# Shaping a minibinder against YetL

A methionine sits among phenylalanines and leucines on one helical face of YetL, an HTH-type transcriptional regulator from Capsulimonas. Acidic and polar residues border this oily patch, and a 67-residue minibinder lies across both regions. Every structure and binding outcome here is computed, and none comes from an experiment.

Target sequence: MGKETPTLNAPLKEELLRKISQRYPDLDASAMESITAVKHAAKTVSVVMNAPLEEVGLSEGKFFVLCYLFTEELLDHPAPGPSDIADNLGVTRATVTGLLDGLERDGYLERRHCCEDRRALAIGMTDKTRRFLEDYMPGALRSAKELMTALDETERRELIRLLSKIKGVGPDFRCGY

Starting binder: MKKLSLDEIEQKLLEAIATGGKKMSKEEVIELLRQIRDHRKESKNSRWIKYLRYLAVIVVFLIAANE

Here is the predicted structure of the unmutated complex.
Amino acid sequence: MGKETPTLNAPLKEELLRKISQRYPDLDASAMESITAVKHAAKTVSVVMNAPLEEVGLSEGKFFVLCYLFTEELLDHPAPGPSDIADNLGVTRATVTGLLDGLERDGYLERRHCCEDRRALAIGMTDKTRRFLEDYMPGALRSAKELMTALDETERRELIRLLSKIKGVGPDFRCGY
Amino acid sequence: MKKLSLDEIEQKLLEAIATGGKKMSKEEVIELLRQIRDHRKESKNSRWIKYLRYLAVIVVFLIAANE
């Protein structure tokens, strides 16, 4: 019942923010609020889009391994080895080994030794992976549609336009390209 | 197809998604995947590469759903 007095907190926040602005004159409150909103929205989207992966015990890292294997098959490339996967995902070979162990245990991929070079491993998708991707991808699109129902088409176009302005400011400088 | 930047690849994939895969052929998305692969060899931006690969997979399934 005592939750109806938010004004006791509002004056304190404004005074605190004013003192911070005086000490840090480069502080831009609406810029900070905007950055926080973007990060919060991005987290919400990530949670919604990843929920089907968690339901079947797949991590994001495992999912990206499966996507890589799928696209290599689309390109008609030979089945890649662990070093190829590590290089293409930008992770250590130890990380890939752990991801492959879990994926093989769960039946998503198979490791095969090359007959002429037993140190050469080829990683192939199983039918379980193909069925999973066929089910997951349409579901992800449906989840995206449901999430975005809160915005009409005009609002979605405006959101995209606004976010594009921030993306063009110089993401390469900060993202470690 | 002309060699594209990562930004141009992203835009093409997003446009294909926006049209439900109806304005991009399977050959076009395969060529974009080849270019994504080529960019990986020149860049440390593995998060972008993974993201773009994921977008390409979405487009592949959208194109297939139109058949």

The binder's third helix lays Y54, V57 and F61 against that methionine, target M137. Its second helix meets the polar border at target E72, H77, D87 and N88, while its first contributes a salt bridge from E10 to target K167. Each design mutates the current lead, which is initially the starting binder.

## Design 1: R53Y/F61I

Binder R53 lies against target C67, Y68 and T71, and binder F61 against F70, L133, E134 and M137. With both replaced, computed binding is essentially unchanged, and the lead stays. The tyrosine hydrogen-bonds to target N88 but leaves C67, while the smaller isoleucine leaves F70. Gains and losses may cancel.

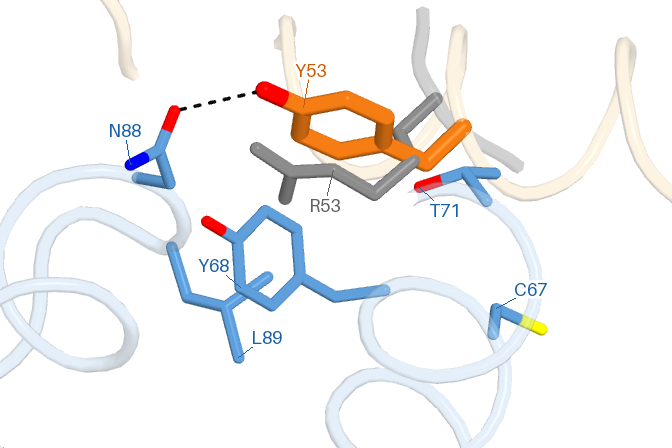
R53Y, with the old side chain gray, the new one orange, and target C67, Y68, T71, N88 and L89 blue. Dashes in these pictures mark polar contacts in a single prediction; some don't hold up in repeat predictions, and the text doesn't count them.

## Design 2: R40H/F61I

F61I returns alongside a mutation of binder R40, which hydrogen-bonds to the backbone of target D87 and N88. The pair is predicted to bind more tightly and becomes the current lead. H40 rests against both target residues and hydrogen-bonds to D87, while I61 covers target L133 and M137. The compact, polar histidine may suit this border, although neither mutation is tested alone.

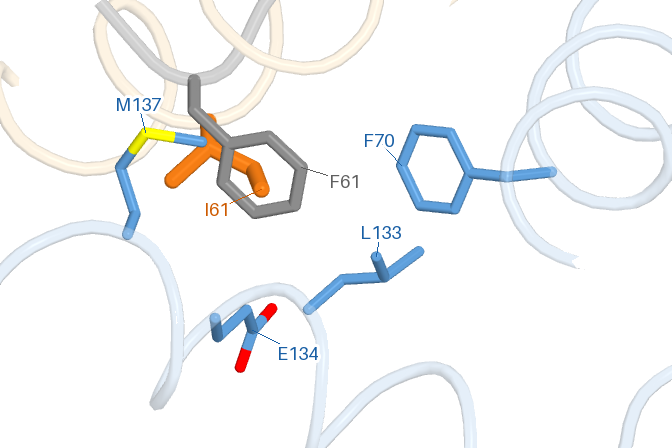
F61I beside target F70, L133, E134 and M137.

## Design 3: H40A/S46R/R53Y

In the lead, H40 bonds to target D87, S46 grazes the same stretch, and R53 bonds to target T71 and pairs with E72. Computed binding goes down sharply, and the design is dropped. Alanine and tyrosine lose those polar links, and the new bond from R46 to the target D87 backbone apparently fails to compensate. The bulky arginine could also carry its own cost.

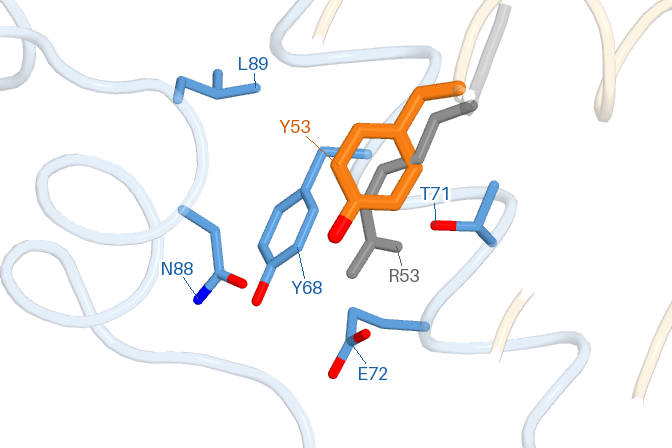
R53Y among target Y68, T71, E72, N88 and L89.

## Design 4: K50R/I58M/A64R

Binder K50 touches target F64, binder I58 touches M137, and binder A64 has no lasting partner. The combination is computed to be favorable, and all three mutations carry forward. R50 now also reaches target L89, and M58 adds target L141, whereas R64 only skims the surface. Longer side chains plausibly cover more of the hydrophobic patch, though their contributions cannot be separated.

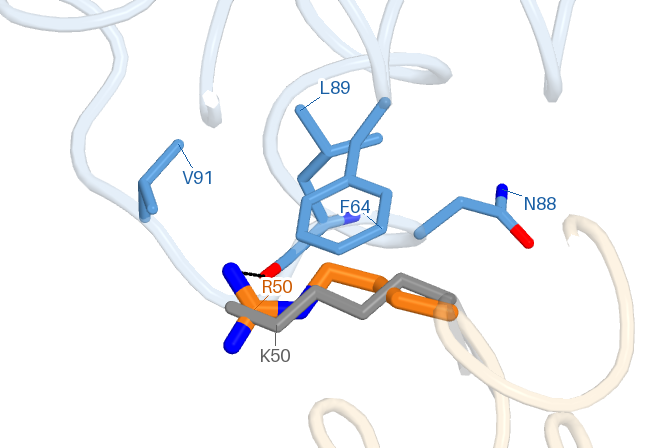
K50R near target F64, N88, L89 and V91.

## Design 5: R47Y/A56V

Neither R47 nor A56, both in the binder's third helix, holds a steady contact with the target. Predicted binding stays about level, so the lead is retained. Y47 still finds no partner, while V56 meets target T71. That small addition of nonpolar surface seems to count for little.

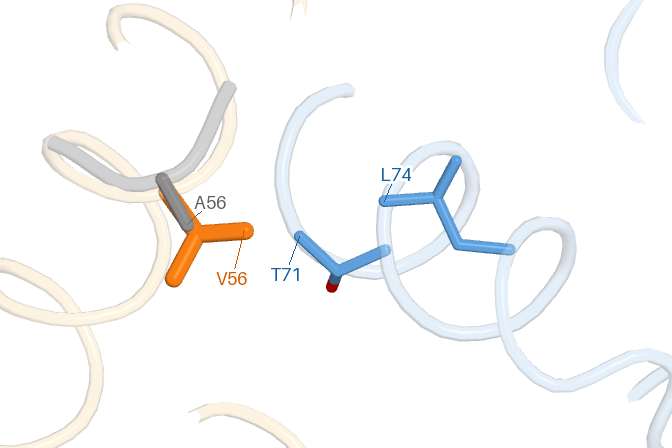
A56V beside target T71 and L74.

## Design 6: R47Y/R53Y/A56V

The same two mutations are joined by a change at binder R53, which now touches target Y68 and hydrogen-bonds to N88. This design is predicted to bind about as well as the lead and is not adopted. Y53 keeps both partners and adds target T71, suggesting that a ring bearing a hydroxyl can do much of the arginine's work.

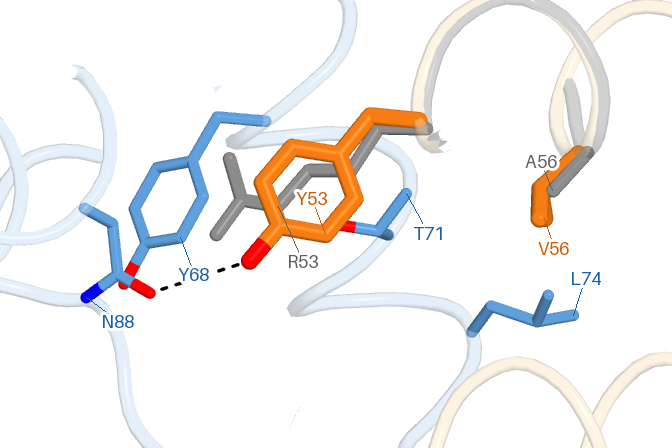
R53Y and A56V with target Y68, T71, L74 and N88.

## Design 7: M58V/V60L

Binder M58 spans target M137 and L141, and binder V60 sits against F70. The design is predicted to bind more weakly and is set aside. L60 gains target L74, but V58 falls short of target L141. Reach at position 58 may matter more than extra bulk at 60, although a salt bridge from binder D7 to target K167 also disappears.

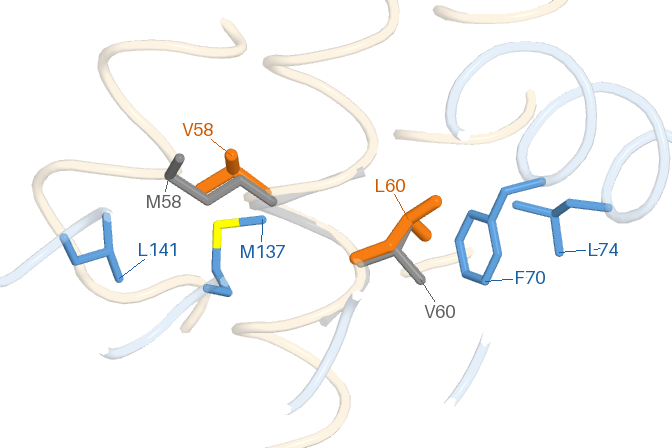
V60L and M58V against target F70, L74, M137 and L141.

## Design 8: K26E/W48H/Y54F

Binder K26 and W48 only brush target L74 and K167, respectively, while binder Y54 contacts F63 and M137. Computed binding goes up, making this the current lead. F54 keeps both partners and adds target C67, E26 remains peripheral, and H48 has no stable contact. Removing a hydroxyl from oily surroundings is a plausible explanation, but the other mutations may contribute.

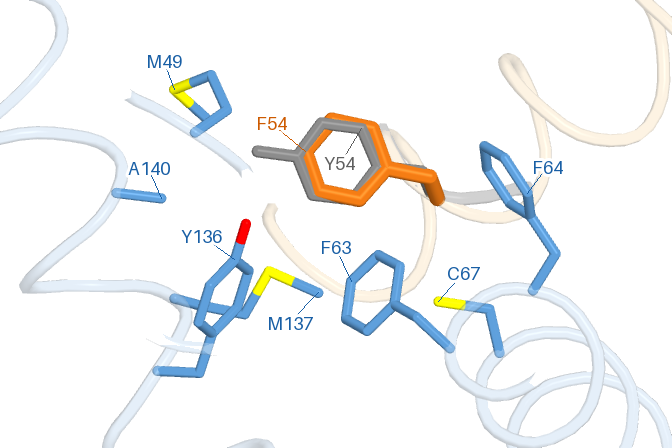
Y54F amid target residues including F63, F64, C67, Y136 and M137.

## Design 9: V29P/F54A/M58Y

Binder V29 grazes target L74, F54 nestles among target F63, C67 and M137, and M58 bridges target M137 and L141. By the model, the variant is less likely to bind, and the lead stands. Y58 keeps the methionine's partners, but A54 retains only target F63. Losing the ring probably leaves a gap, and proline may also strain the second helix.

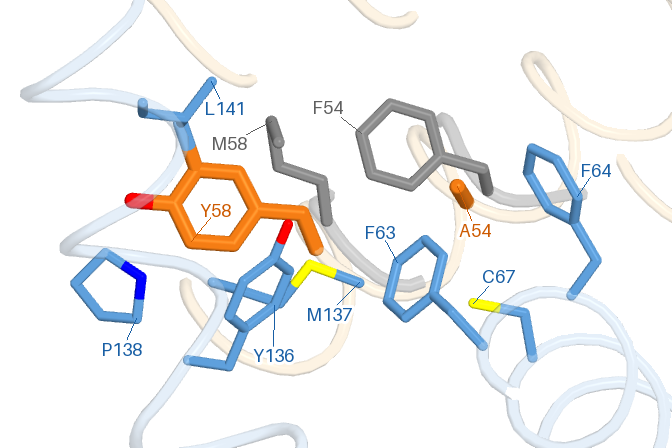
F54A and M58Y with target residues including F63, C67, M137 and L141.

## Design 10: R37N/L62W

Binder R37 forms a salt bridge with target E72, hydrogen-bonds to H77 and lies along L75. Binder L62 touches target L141. These mutations are computed to be unfavorable and are discarded. N37 keeps only a hydrogen bond to target E72, and the tryptophan finds no additional partner. The arginine's length and charge are the likely losses.

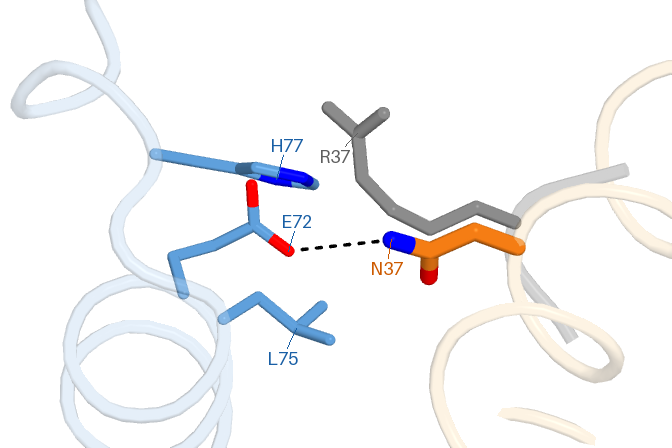
R37N facing target E72, L75 and H77.

## Design 11: V29A/H40A/R53Y

Binder V29 is peripheral, H40 bonds to target D87, and R53 links to target T71, E72 and N88. Computed binding hardly moves, leaving the lead in place. A40 touches target N88, and Y53 bonds to it while contacting target Y68, T71 and L89. Since H40A/R53Y is tolerated here, the loss in design 3 may reflect S46R or the different lead it was built on.

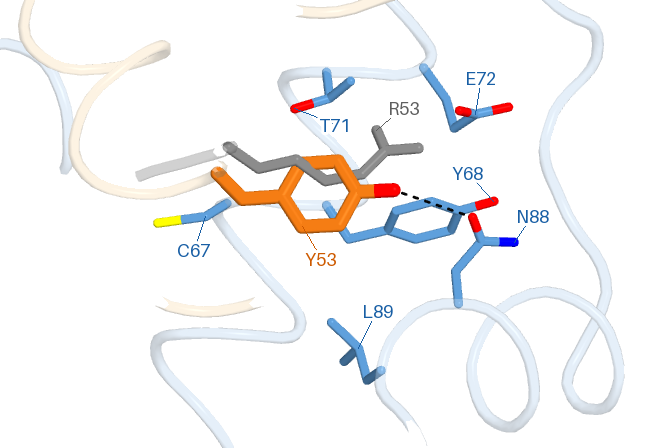
R53Y surrounded by target C67, Y68, T71, E72, N88 and L89.

## Design 12: E10D/R50H/A56P

Binder E10 pairs with target K167, R50 covers target F64 and L89, and A56 lightly touches target T71. The result is predicted to bind far worse and is rejected. D10 preserves the salt bridge, but H50 loses target L89. Proline, which cannot donate a backbone hydrogen bond, may do greater harm by distorting the middle of the main contact helix.

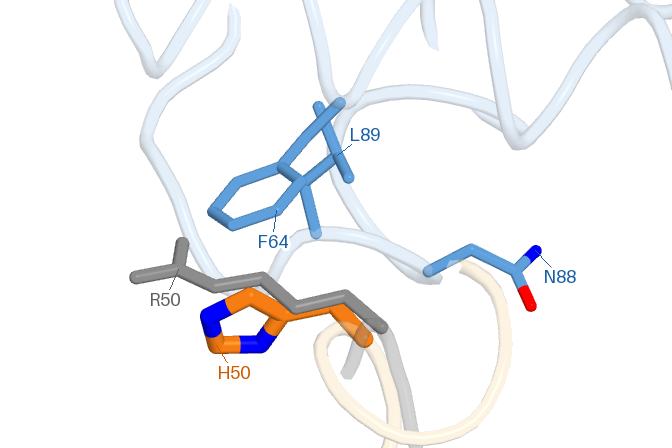
R50H near target F64, N88 and L89.

## Design 13: H40Y/F54L/L62M

In the lead, H40 engages target D87 and N88, F54 meets target F63, C67 and M137, and L62 meets target L141. Computed binding falls, so the lead is kept. Y40 bonds to target D87 only through the backbone, M62 keeps its contact, and L54 reaches only target F63. Leucine may fill this pocket less well than a flat ring.

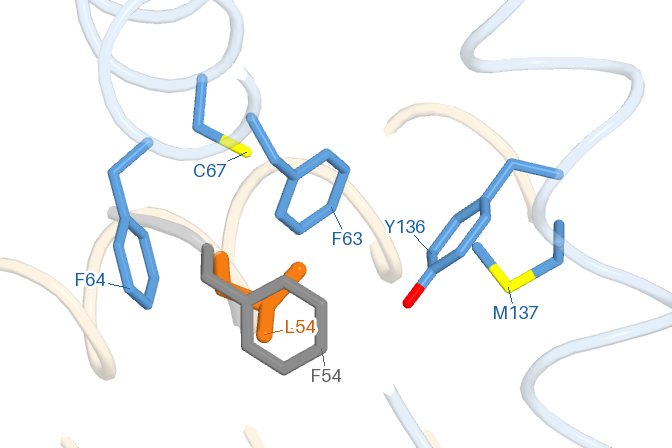
F54L among target F63, F64, C67, Y136 and M137.

## Design 14: V29T/R53S/L62Y

Binder V29 skims target L74, L62 rests on target L141, and R53 ties together target Y68, T71, E72 and N88. This variant is predicted to bind much more weakly and goes no further. T29 has no steady partner and Y62 stays on target L141, while S53 scarcely reaches target T71. Given that tyrosine can be tolerated at 53, serine is probably too short.

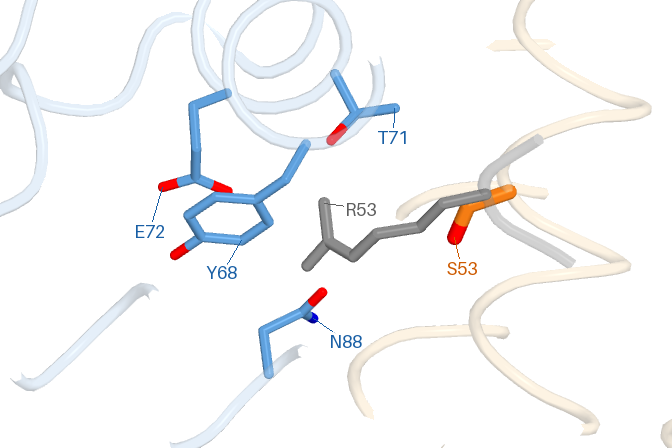
R53S with target Y68, T71, E72 and N88.

## Design 15: L33R/R50M/M58W

Binder L33 lies against target T71 and L75, R50 against target F64 and L89, and M58 against target M137 and L141. By the model, this design is far less likely to bind, and it is discarded. The binder cannot be placed reliably, so its new contacts are unknown. Burying a charge at 33 or crowding at 58 are possible causes.

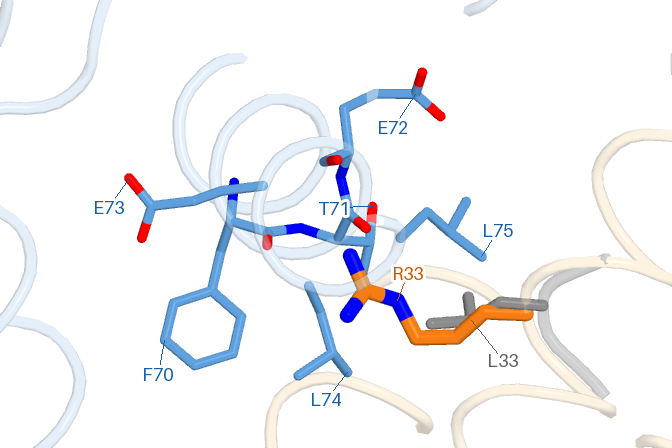
L33R laid onto the earlier design's pose, beside target residues F70 through L75.

## Design 16: H40Y/F54L/L62K

The mutations of H40, beside target D87, and F54, in the pocket by target F63, recur with lysine replacing the leucine on target L141. The design is predicted to bind worse, and the lead holds. Y40 bonds to the target backbone, L54 touches target F63, F64 and M137, and K62 still meets target L141. As in design 13, target C67 and the bond to the D87 side chain are lost, which may explain both results.

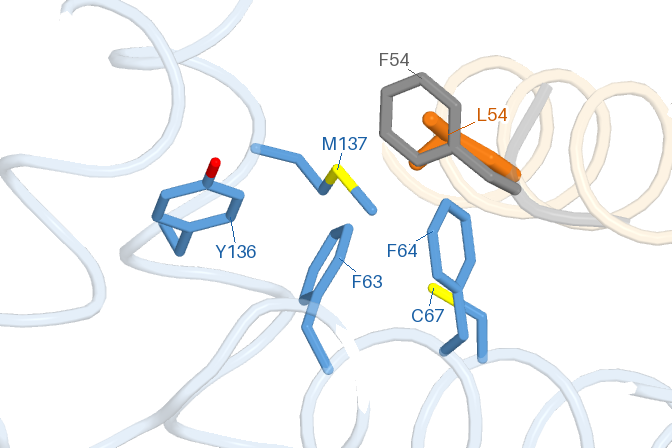
F54L beside target F63, F64, C67, Y136 and M137.

## Design 17: L33E/R34M/R37E

Along the binder's second helix, L33 contacts target T71 and L75, R34 grazes target L75, and R37 holds target E72 and H77. Computed binding goes down, and none of the mutations is kept. E33 hydrogen-bonds to target T71 and M34 stays marginal, but E37 loses the arginine's polar links. Two new acids near target E72 probably repel it.

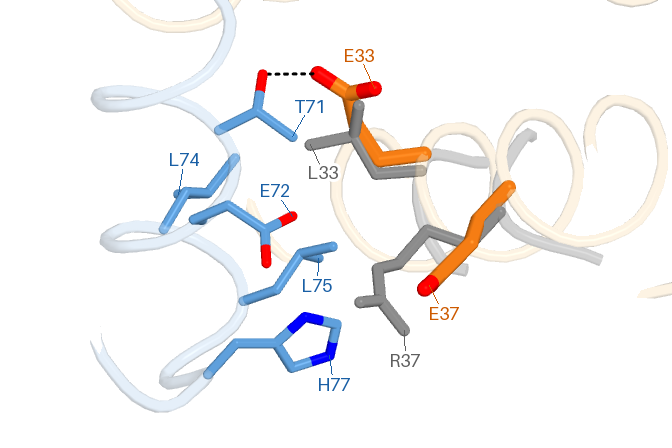
L33E and R37E facing target T71, E72, L74, L75 and H77.

## Design 18: I17Y/L33T/R50Y

Binder I17 just reaches target L141, L33 sits on target T71 and L75, and R50 covers target F64 and L89. The combination is computed to be unfavorable and is not adopted. Yet Y17 settles against target L141, T33 adds target L74, and Y50 bonds to the backbone of target L89 and G90. Binder H40 loosens its hold on target D87, but the contacts do not clearly explain the decline.

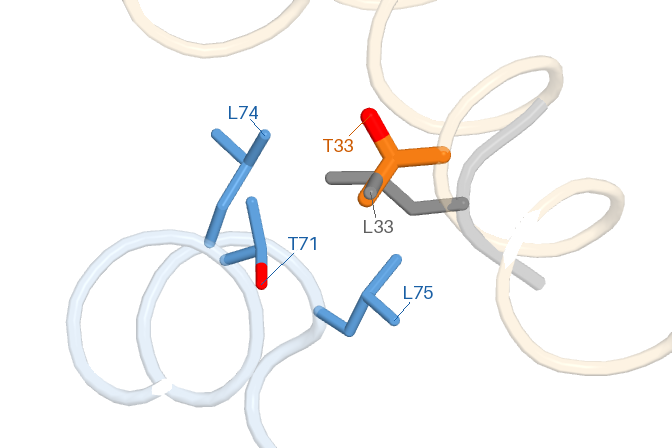
L33T beside target T71, L74 and L75.

## The final design and what YetL favors

Design 8 is the best overall and is predicted to bind far more tightly than the starting binder. It carries K26E/R40H/W48H/K50R/Y54F/I58M/F61I/A64R.

Final binder: MKKLSLDEIEQKLLEAIATGGKKMSEEEVIELLRQIRDHHKESKNSRHIRYLRFLAVMVVILIRANE

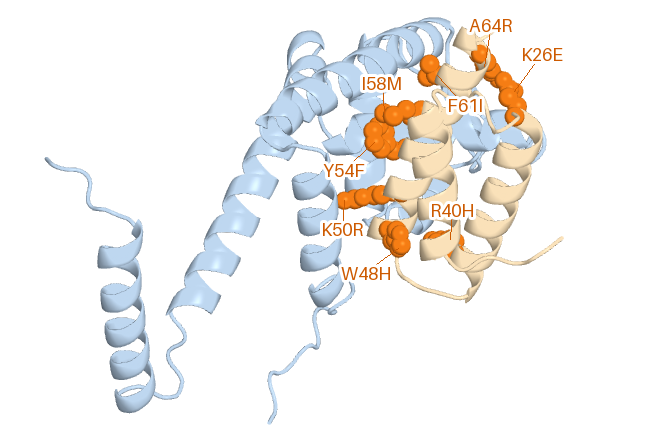
The final complex, with the target pale blue, the binder pale orange, and side chains that differ from the start as orange spheres.

The predictions favor an unbroken third helix with a hydrophobic face around target M137. That face has phenylalanine at binder position 54, methionine at 58 reaching target L141, and aliphatic residues at 57, 60, 61 and 62. Arginine at 50 extends the coverage to target F64 and L89.

At the polar border, they favor leucine at binder position 33, a long positive side chain at 37 for target E72 and H77, and a large hydrogen-bonding residue at 53, where tyrosine can sometimes replace arginine. Histidine at 40 suits target D87 but appears dispensable in some settings, and acids at 7 and 10 pair with target K167.

Because the mutations come in groups, individual preferences remain inferences. With that caution, the predictions argue against small residues at 53 or 54, acids facing target E72, a charge at 33, and proline within the contact helices.